A binder to this site had to satisfy two kinds of chemistry at once: hydrophobic side chains that favor burial, and nearby acidic and polar groups that need partners when water is displaced. The target was a DUF3297 domain-containing protein from Pseudoalteromonas, possibly a single domain of it, and the binder was a nanobody. All structures and outcomes here were computed, and none was measured.

Target sequence: MTDKTDLPAIPDHLSINPRSKFYNEEILQHDIGVRFKGKERNDVEEYCISEGWIKTAAPKALDRFGQPMLIKSKGEVEVFFR

Starting nanobody: QVQLQESGGGLVQAGGSLRLSCAASGRTFEEYIMGWFRQAPGKEREFVAAVLIGGGKTYYADSVKGRFTISRDNAKNTVFLQMNSLKPEDTAVYYCAGRRGFRFSSSESRVDYWGKGTQVTVSS

Structure prediction before any mutation:
Amino acid sequence: MTDKTDLPAIPDHLSINPRSKFYNEEILQHDIGVRFKGKERNDVEEYCISEGWIKTAAPKALDRFGQPMLIKSKGEVEVFFR
Amino acid sequence: QVQLQESGGGLVQAGGSLRLSCAASGRTFEEYIMGWFRQAPGKEREFVAAVLIGGGKTYYADSVKGRFTISRDNAKNTVFLQMNSLKPEDTAVYYCAGRRGFRFSSSESRVDYWGKGTQVTVSS
């Protein structure tokens, strides 16, 4: 059931990384918008509303598994379904 | 890095069908919103279709709705584009596209990874 009238609650913490305990396929199958410091962002890969941060990929930096290293940026986070 | 490789393009008569495939190597599709764009000669590259992480919601350009179907098989790291009722205006190079993040976007500027493209030619 993917009708917008049946949308689940927005989680406080969400990651696109399937190895993260904050990965949530039910939520991720929906179109998720993130606003950071009042501006909508298209590059967010992880967020936490209560702690007030987002993570985005660092340019040109890879971890030991070949994935982009993530940069944490602190600030007000608002998350919504589109 | 992830590398995307399209296949299934070719020459087809108007009204015919083709199925494009896009295989990823290096990383799993599970982290990406996957999609297709196309570029006709002398035109800007345009959005065709997308499917969200986990095979959820799908999006289509108005010009292809009802004729094209996007799907993904995360176990095989493959995304497909079934193209039915093809028209000469569908002639283009078709590019597989992947992006990281939560949000759908039809903008090519938001694509993180591009395939090399596969030619689709629809004759009248």

Residues are numbered sequentially along each chain, without an antibody numbering scheme. Each mutant was made from the running best and compared with it.

## Mutant 1: E31F, K57R, F102L

With E31F, K57R and F102L together, the modelled interaction got stronger. In CDR1, Glu31 had touched only target Pro18, whereas Phe31 also lay against Ile16, Asn17 and Gln67. In CDR2, Arg57 kept the backbone hydrogen bond to target Gln29 and added a bond to the Arg82 backbone. In CDR3, Leu102 touched less than phenylalanine had, but stayed among target Leu14, Ile16, Ile32, Val44 and Tyr47 and gained a backbone bond to Val44. The credit could not be divided, and all three were carried forward.

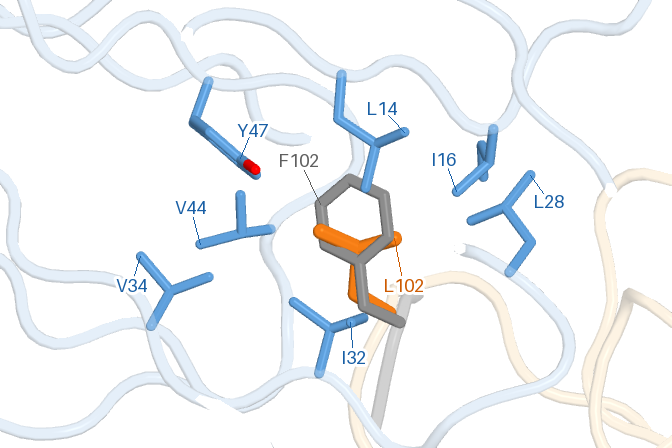
F102L amid target Leu14, Ile16, Ile32, Val44 and Tyr47, with the old side chain gray, the new one orange and target residues blue. The close-ups each come from a single predicted structure, whose polar contacts are dashed; some don't hold up in repeat predictions, and the text doesn't count them.

## Mutant 2: G26M, L52G, L102K

G26M, L52G and L102K came out far behind in the prediction, with no reliable pose. Binder Gly26 had made no steady contact, but Leu52 had rested on target His30 and Asp31. Removing that side chain or putting a charge in the hydrophobic pocket around Leu102 could each have been costly.

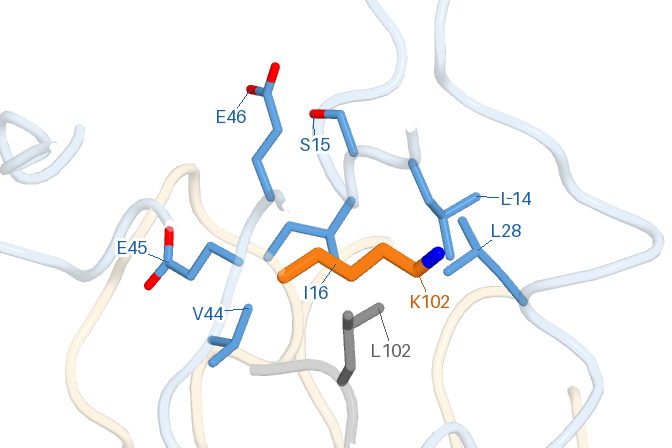
L102K laid onto the earlier pose, near target Leu14, Ile16, Val44 and Glu45.

## Mutant 3: R27T

Predicted affinity rose with R27T, which joined the running best. Neither residue at this CDR1 position held a steady target contact. Binder Arg103 gained a salt bridge and packing with target Asp31, so the benefit may have been indirect.

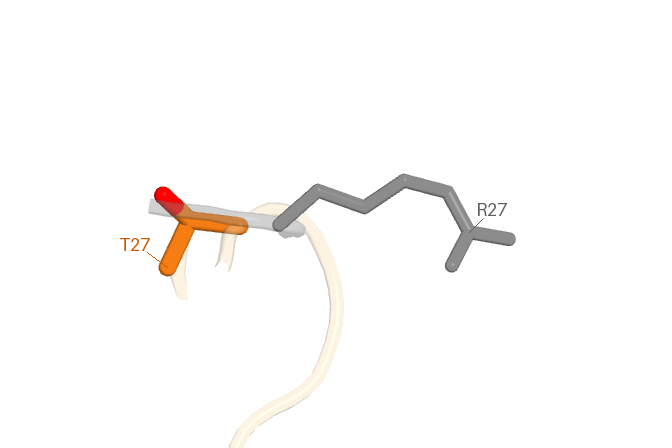
R27T, with no target residue close enough to be drawn.

## Mutant 4: L52R

L52R was expected to hurt badly. The leucine had lain against target His30 and Asp31, and with arginine no dependable pose emerged. Despite the nearby acid, this spot probably suited compact hydrophobic packing better than a long, charged side chain.

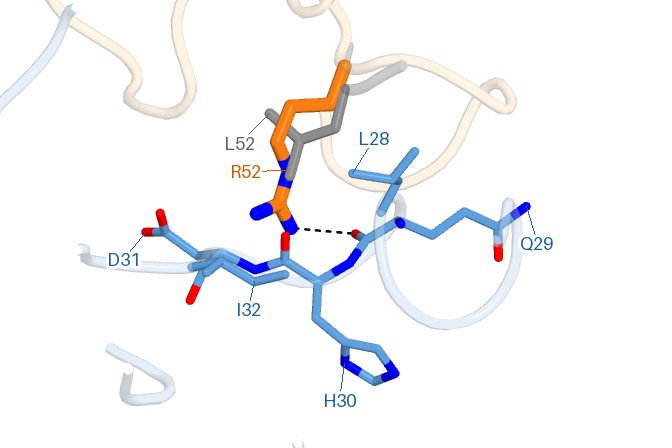
L52R beside target Gln29, His30 and Asp31.

## Mutant 5: L102V

The modelled interaction got weaker with L102V. Valine preserved the backbone bonds to target Ile32 and Val44 but packed only on Ile32, giving up Leu14, Ile16, Val44 and Tyr47. It appeared too short to fill the pocket.

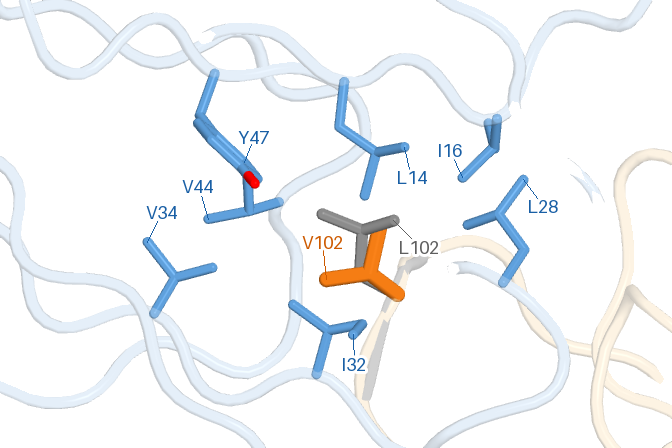
L102V among target Leu14, Ile16, Ile32, Val44 and Tyr47.

## Mutant 6: R57H

Predicted affinity fell sharply with R57H. Histidine bonded to the target's Gln29 backbone and touched His30, but arginine's backbone pairing with Gln29 and its bond to Arg82 were gone. Binder Leu102 also lost its hold on target Leu14 and its bond to Ile32, suggesting that the shorter side chain unsettled the wider interface.

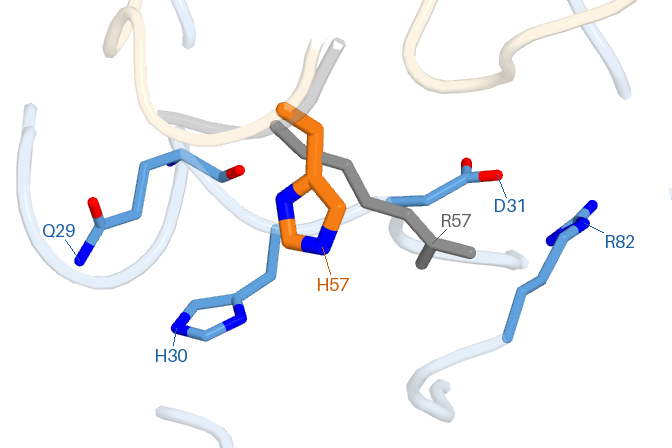
R57H near target Gln29, His30, Asp31 and Arg82.

## Mutant 7: E30I, F31L, R100K

The combination of E30I, F31L and R100K came out behind in the prediction. Binder Ile30 touched target Pro18 as glutamate had, while Leu31 lost Ile16. In CDR3, Lys100 lacked arginine's salt bridge to target Glu45 and its contact with Pro68, so keeping the charge had not kept the pairing. Either shortened side chain might have contributed.

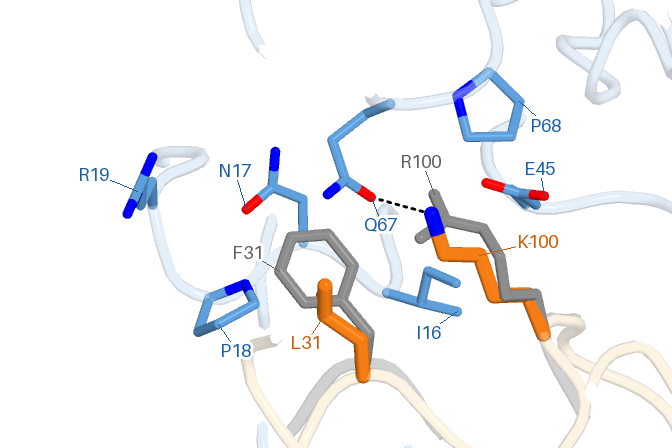
R100K and F31L with target Ile16, Asn17, Pro18, Glu45 and Pro68.

## Mutant 8: F31K, Y59F, R99I

F31K, Y59F and R99I made the modelled interaction much weaker and left the pose uncertain. They removed the ring on target Pro18, the Tyr59 hydroxyl that could bond to target Asp31, and the Arg99 side chain that bonded to the target's Asn42 backbone. No single loss could be blamed.

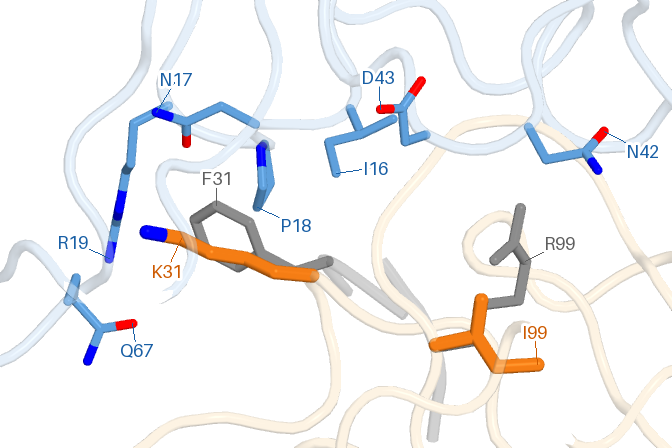
F31K and R99I near target Ile16, Pro18 and Asn42.

## Mutant 9: R100M

R100M alone sent predicted affinity steeply down, and no convincing pose remained. Arginine had packed on target Ile16 and Pro68 while pairing with Glu45. Methionine offered a flexible hydrophobic chain but no charge, which pointed to the importance of the salt bridge.

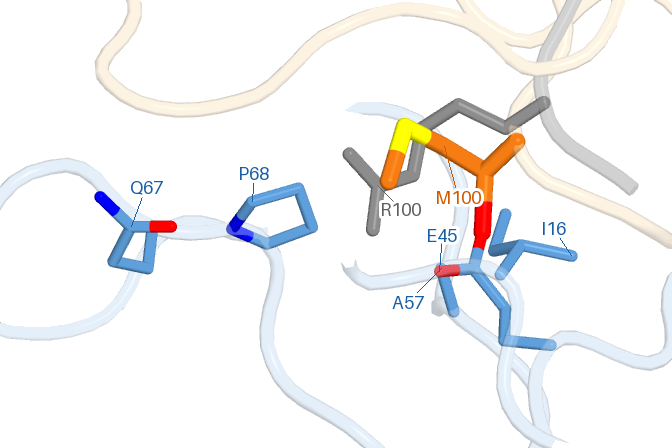
R100M beside target Ile16, Glu45 and Pro68.

## Mutant 10: G54Y

The G54Y mutant finished far behind in the prediction, without a trustworthy pose. Gly54 in CDR2 had made a backbone hydrogen bond with target Leu28. A bulky ring may have crowded that approach, or the loop may have needed glycine's flexibility.

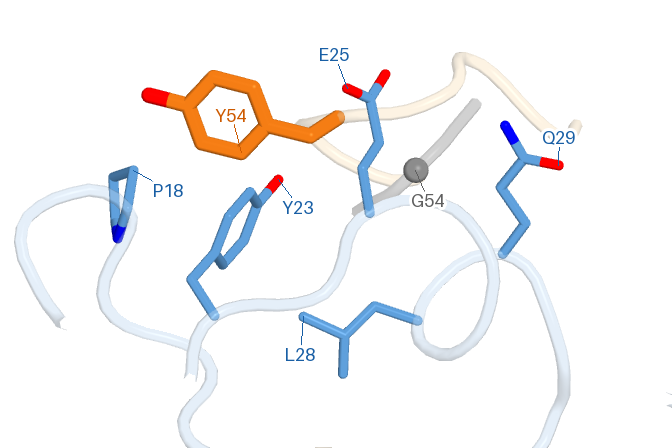
G54Y near target Tyr23, Glu25, Leu28 and Gln29.

## Mutant 11: R103K

R103K was expected to hurt. In CDR3, arginine had formed salt bridges with both target Asp31 and Glu40, despite the like charge of nearby Arg82. Lysine kept Glu40 and bonded to Asn42 but lost Asp31. Arginine's broad guanidinium group seemed better able to span the acids.

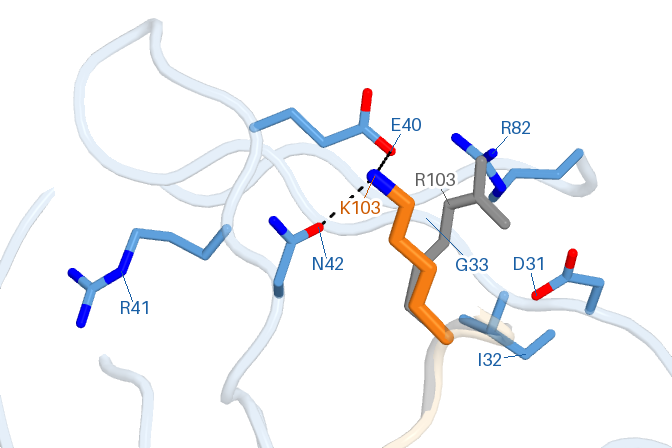
R103K among target Asp31, Glu40, Asn42 and Arg82.

## Mutant 12: L52I, Y59V, R103L

Predicted affinity dropped heavily with L52I, Y59V and R103L. Ile52 touched target Gln29 instead of His30 and Asp31, Val59 made no steady contact, and Leu103 kept only Asn42. The pose shifted, and binder Phe31 left its patch. Stripping polar partners from the target's acids was a plausible cause.

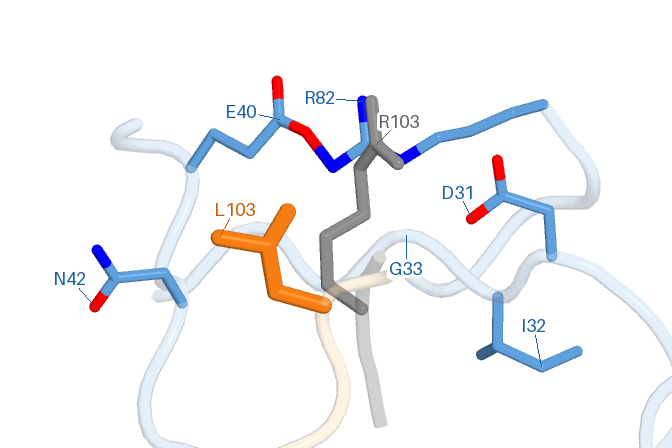
R103L near target Asp31, Glu40, Asn42 and Arg82.

## Mutant 13: L52A, Y59D, R100Q

L52A, Y59D and R100Q left the modelled interaction far weaker, with no credible pose. Alanine shortened a packing side chain, aspartate put a negative charge where tyrosine had bonded to target Asp31, and neutral glutamine could not form a salt bridge with Glu45. Any of these might have mattered.

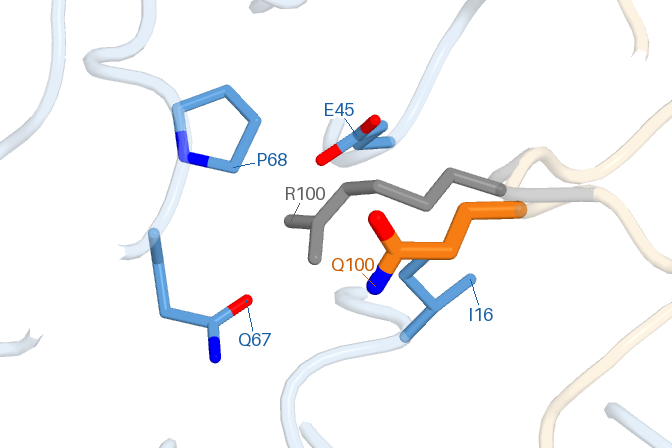
R100Q with target Ile16, Glu45, Gln67 and Pro68.

## Mutant 14: I53R

I53R came out ahead in the prediction and became the running best. At this CDR2 position, arginine retained isoleucine's packing on target Ile16 and Leu28, presumably through its aliphatic stem, but lost Tyr23, which now bonded to the backbone of binder Glu30. Other contacts lapsed, including the bond from binder Gly54 to Leu28, so the gain had no clear explanation.

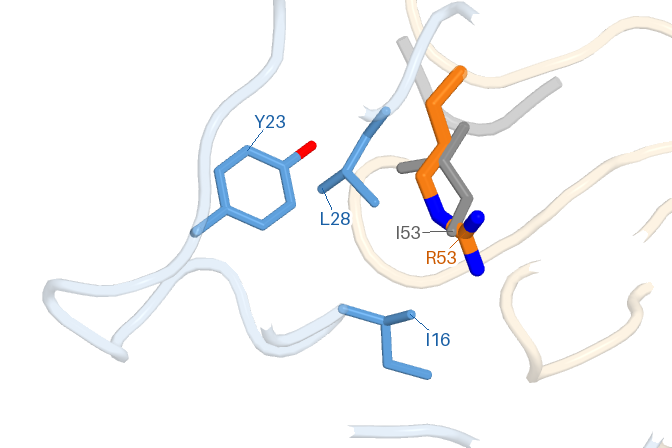
I53R against target Ile16, Tyr23 and Leu28.

## Mutant 15: L102Y

With L102Y, predicted affinity fell. Tyrosine touched more of the target, adding Leu28, Val34 and Glu45, and bonded to the Leu14 and Glu45 backbones. However, it lost leucine's backbone bond with Val44. The larger ring may have displaced the loop, or its hydroxyl may have been costly to bury.

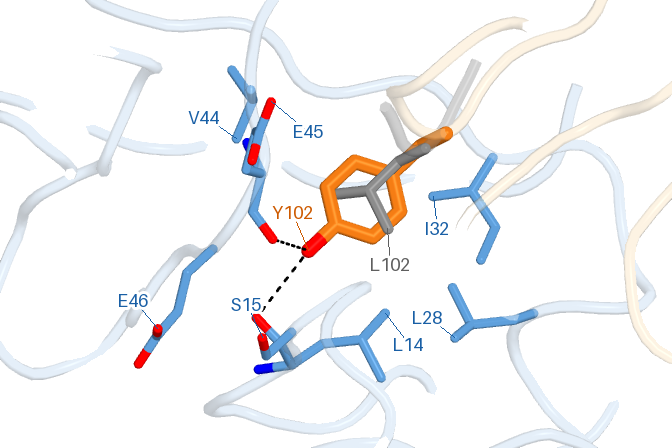
L102Y among target Leu14, Leu28, Ile32, Val44 and Glu45.

## Mutant 16: F31K

On its own, F31K weakened the modelled interaction. Lysine kept only target Pro18, losing Ile16, Asn17 and Gln67, and neighboring binder Glu30 lost its contacts too. A flat ring apparently covered this patch better than a flexible, charged chain.

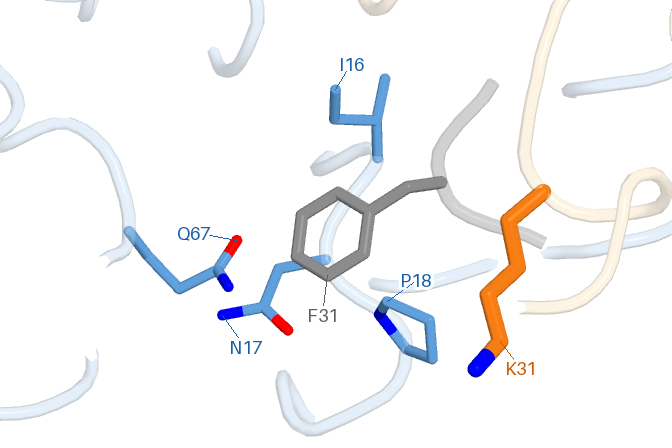
F31K near target Ile16, Asn17, Pro18 and Gln67.

## Mutant 17: F104Q

F104Q left predicted affinity about the same and was not kept. Both residues at this CDR3 position bonded to target Asp31 through their backbone, which probably explained why the side chain mattered little.

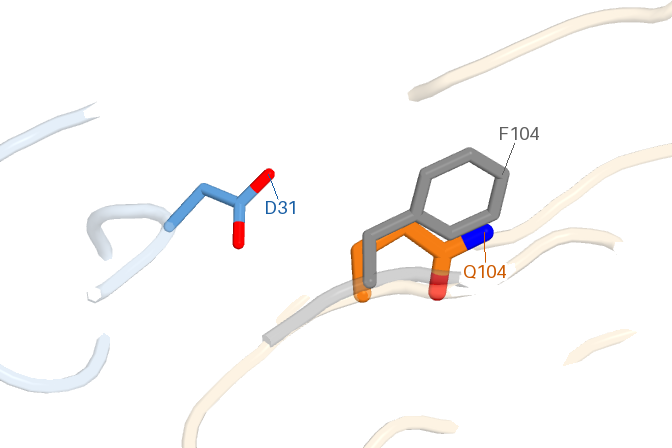
F104Q beside target Asp31.

## What the target wanted

The overall best was mutant 14, carrying R27T, E31F, I53R, K57R and F102L. It came out far ahead of the start in the prediction, with a confidently modelled interface.

Final nanobody: QVQLQESGGGLVQAGGSLRLSCAASGTTFEFYIMGWFRQAPGKEREFVAAVLRGGGRTYYADSVKGRFTISRDNAKNTVFLQMNSLKPEDTAVYYCAGRRGLRFSSSESRVDYWGKGTQVTVSS

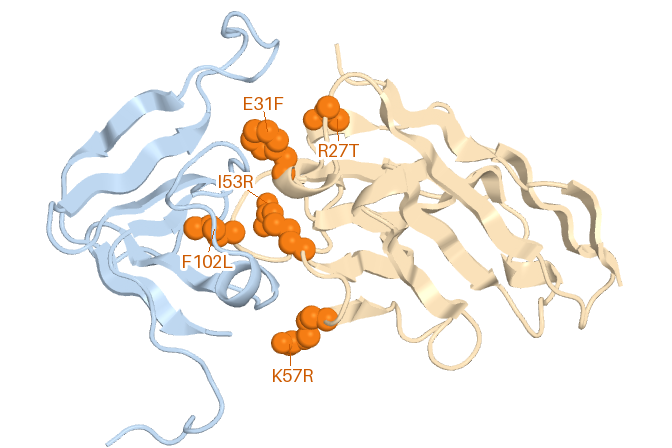
The final complex, with the target pale blue, the binder pale orange and side chains differing from the start as orange spheres.

The predictions favored a medium-sized hydrophobic anchor, Leu102, in the target pocket of Leu14, Ile16, Ile32, Val44 and Tyr47, with its backbone bonded to Ile32 and Val44. Around it, they favored Arg100 facing target Glu45, Arg103 facing Glu40, aromatic Phe31 over Pro18, and Leu52 against His30 and Asp31.

They also preferred binder Thr27, Arg53 and Arg57, although only Arg53 made steady contacts in the final model. Tyr59 and Arg99 supplied hydrogen bonds to target Asp31 and Asn42 but were never varied alone, while position 104 tolerated a polar side chain.

The changes the predictions argued against were valine or tyrosine at binder position 102, loss of charge at 100, lysine at 31 or 103, arginine at 52, histidine at 57 and a bulky replacement for Gly54.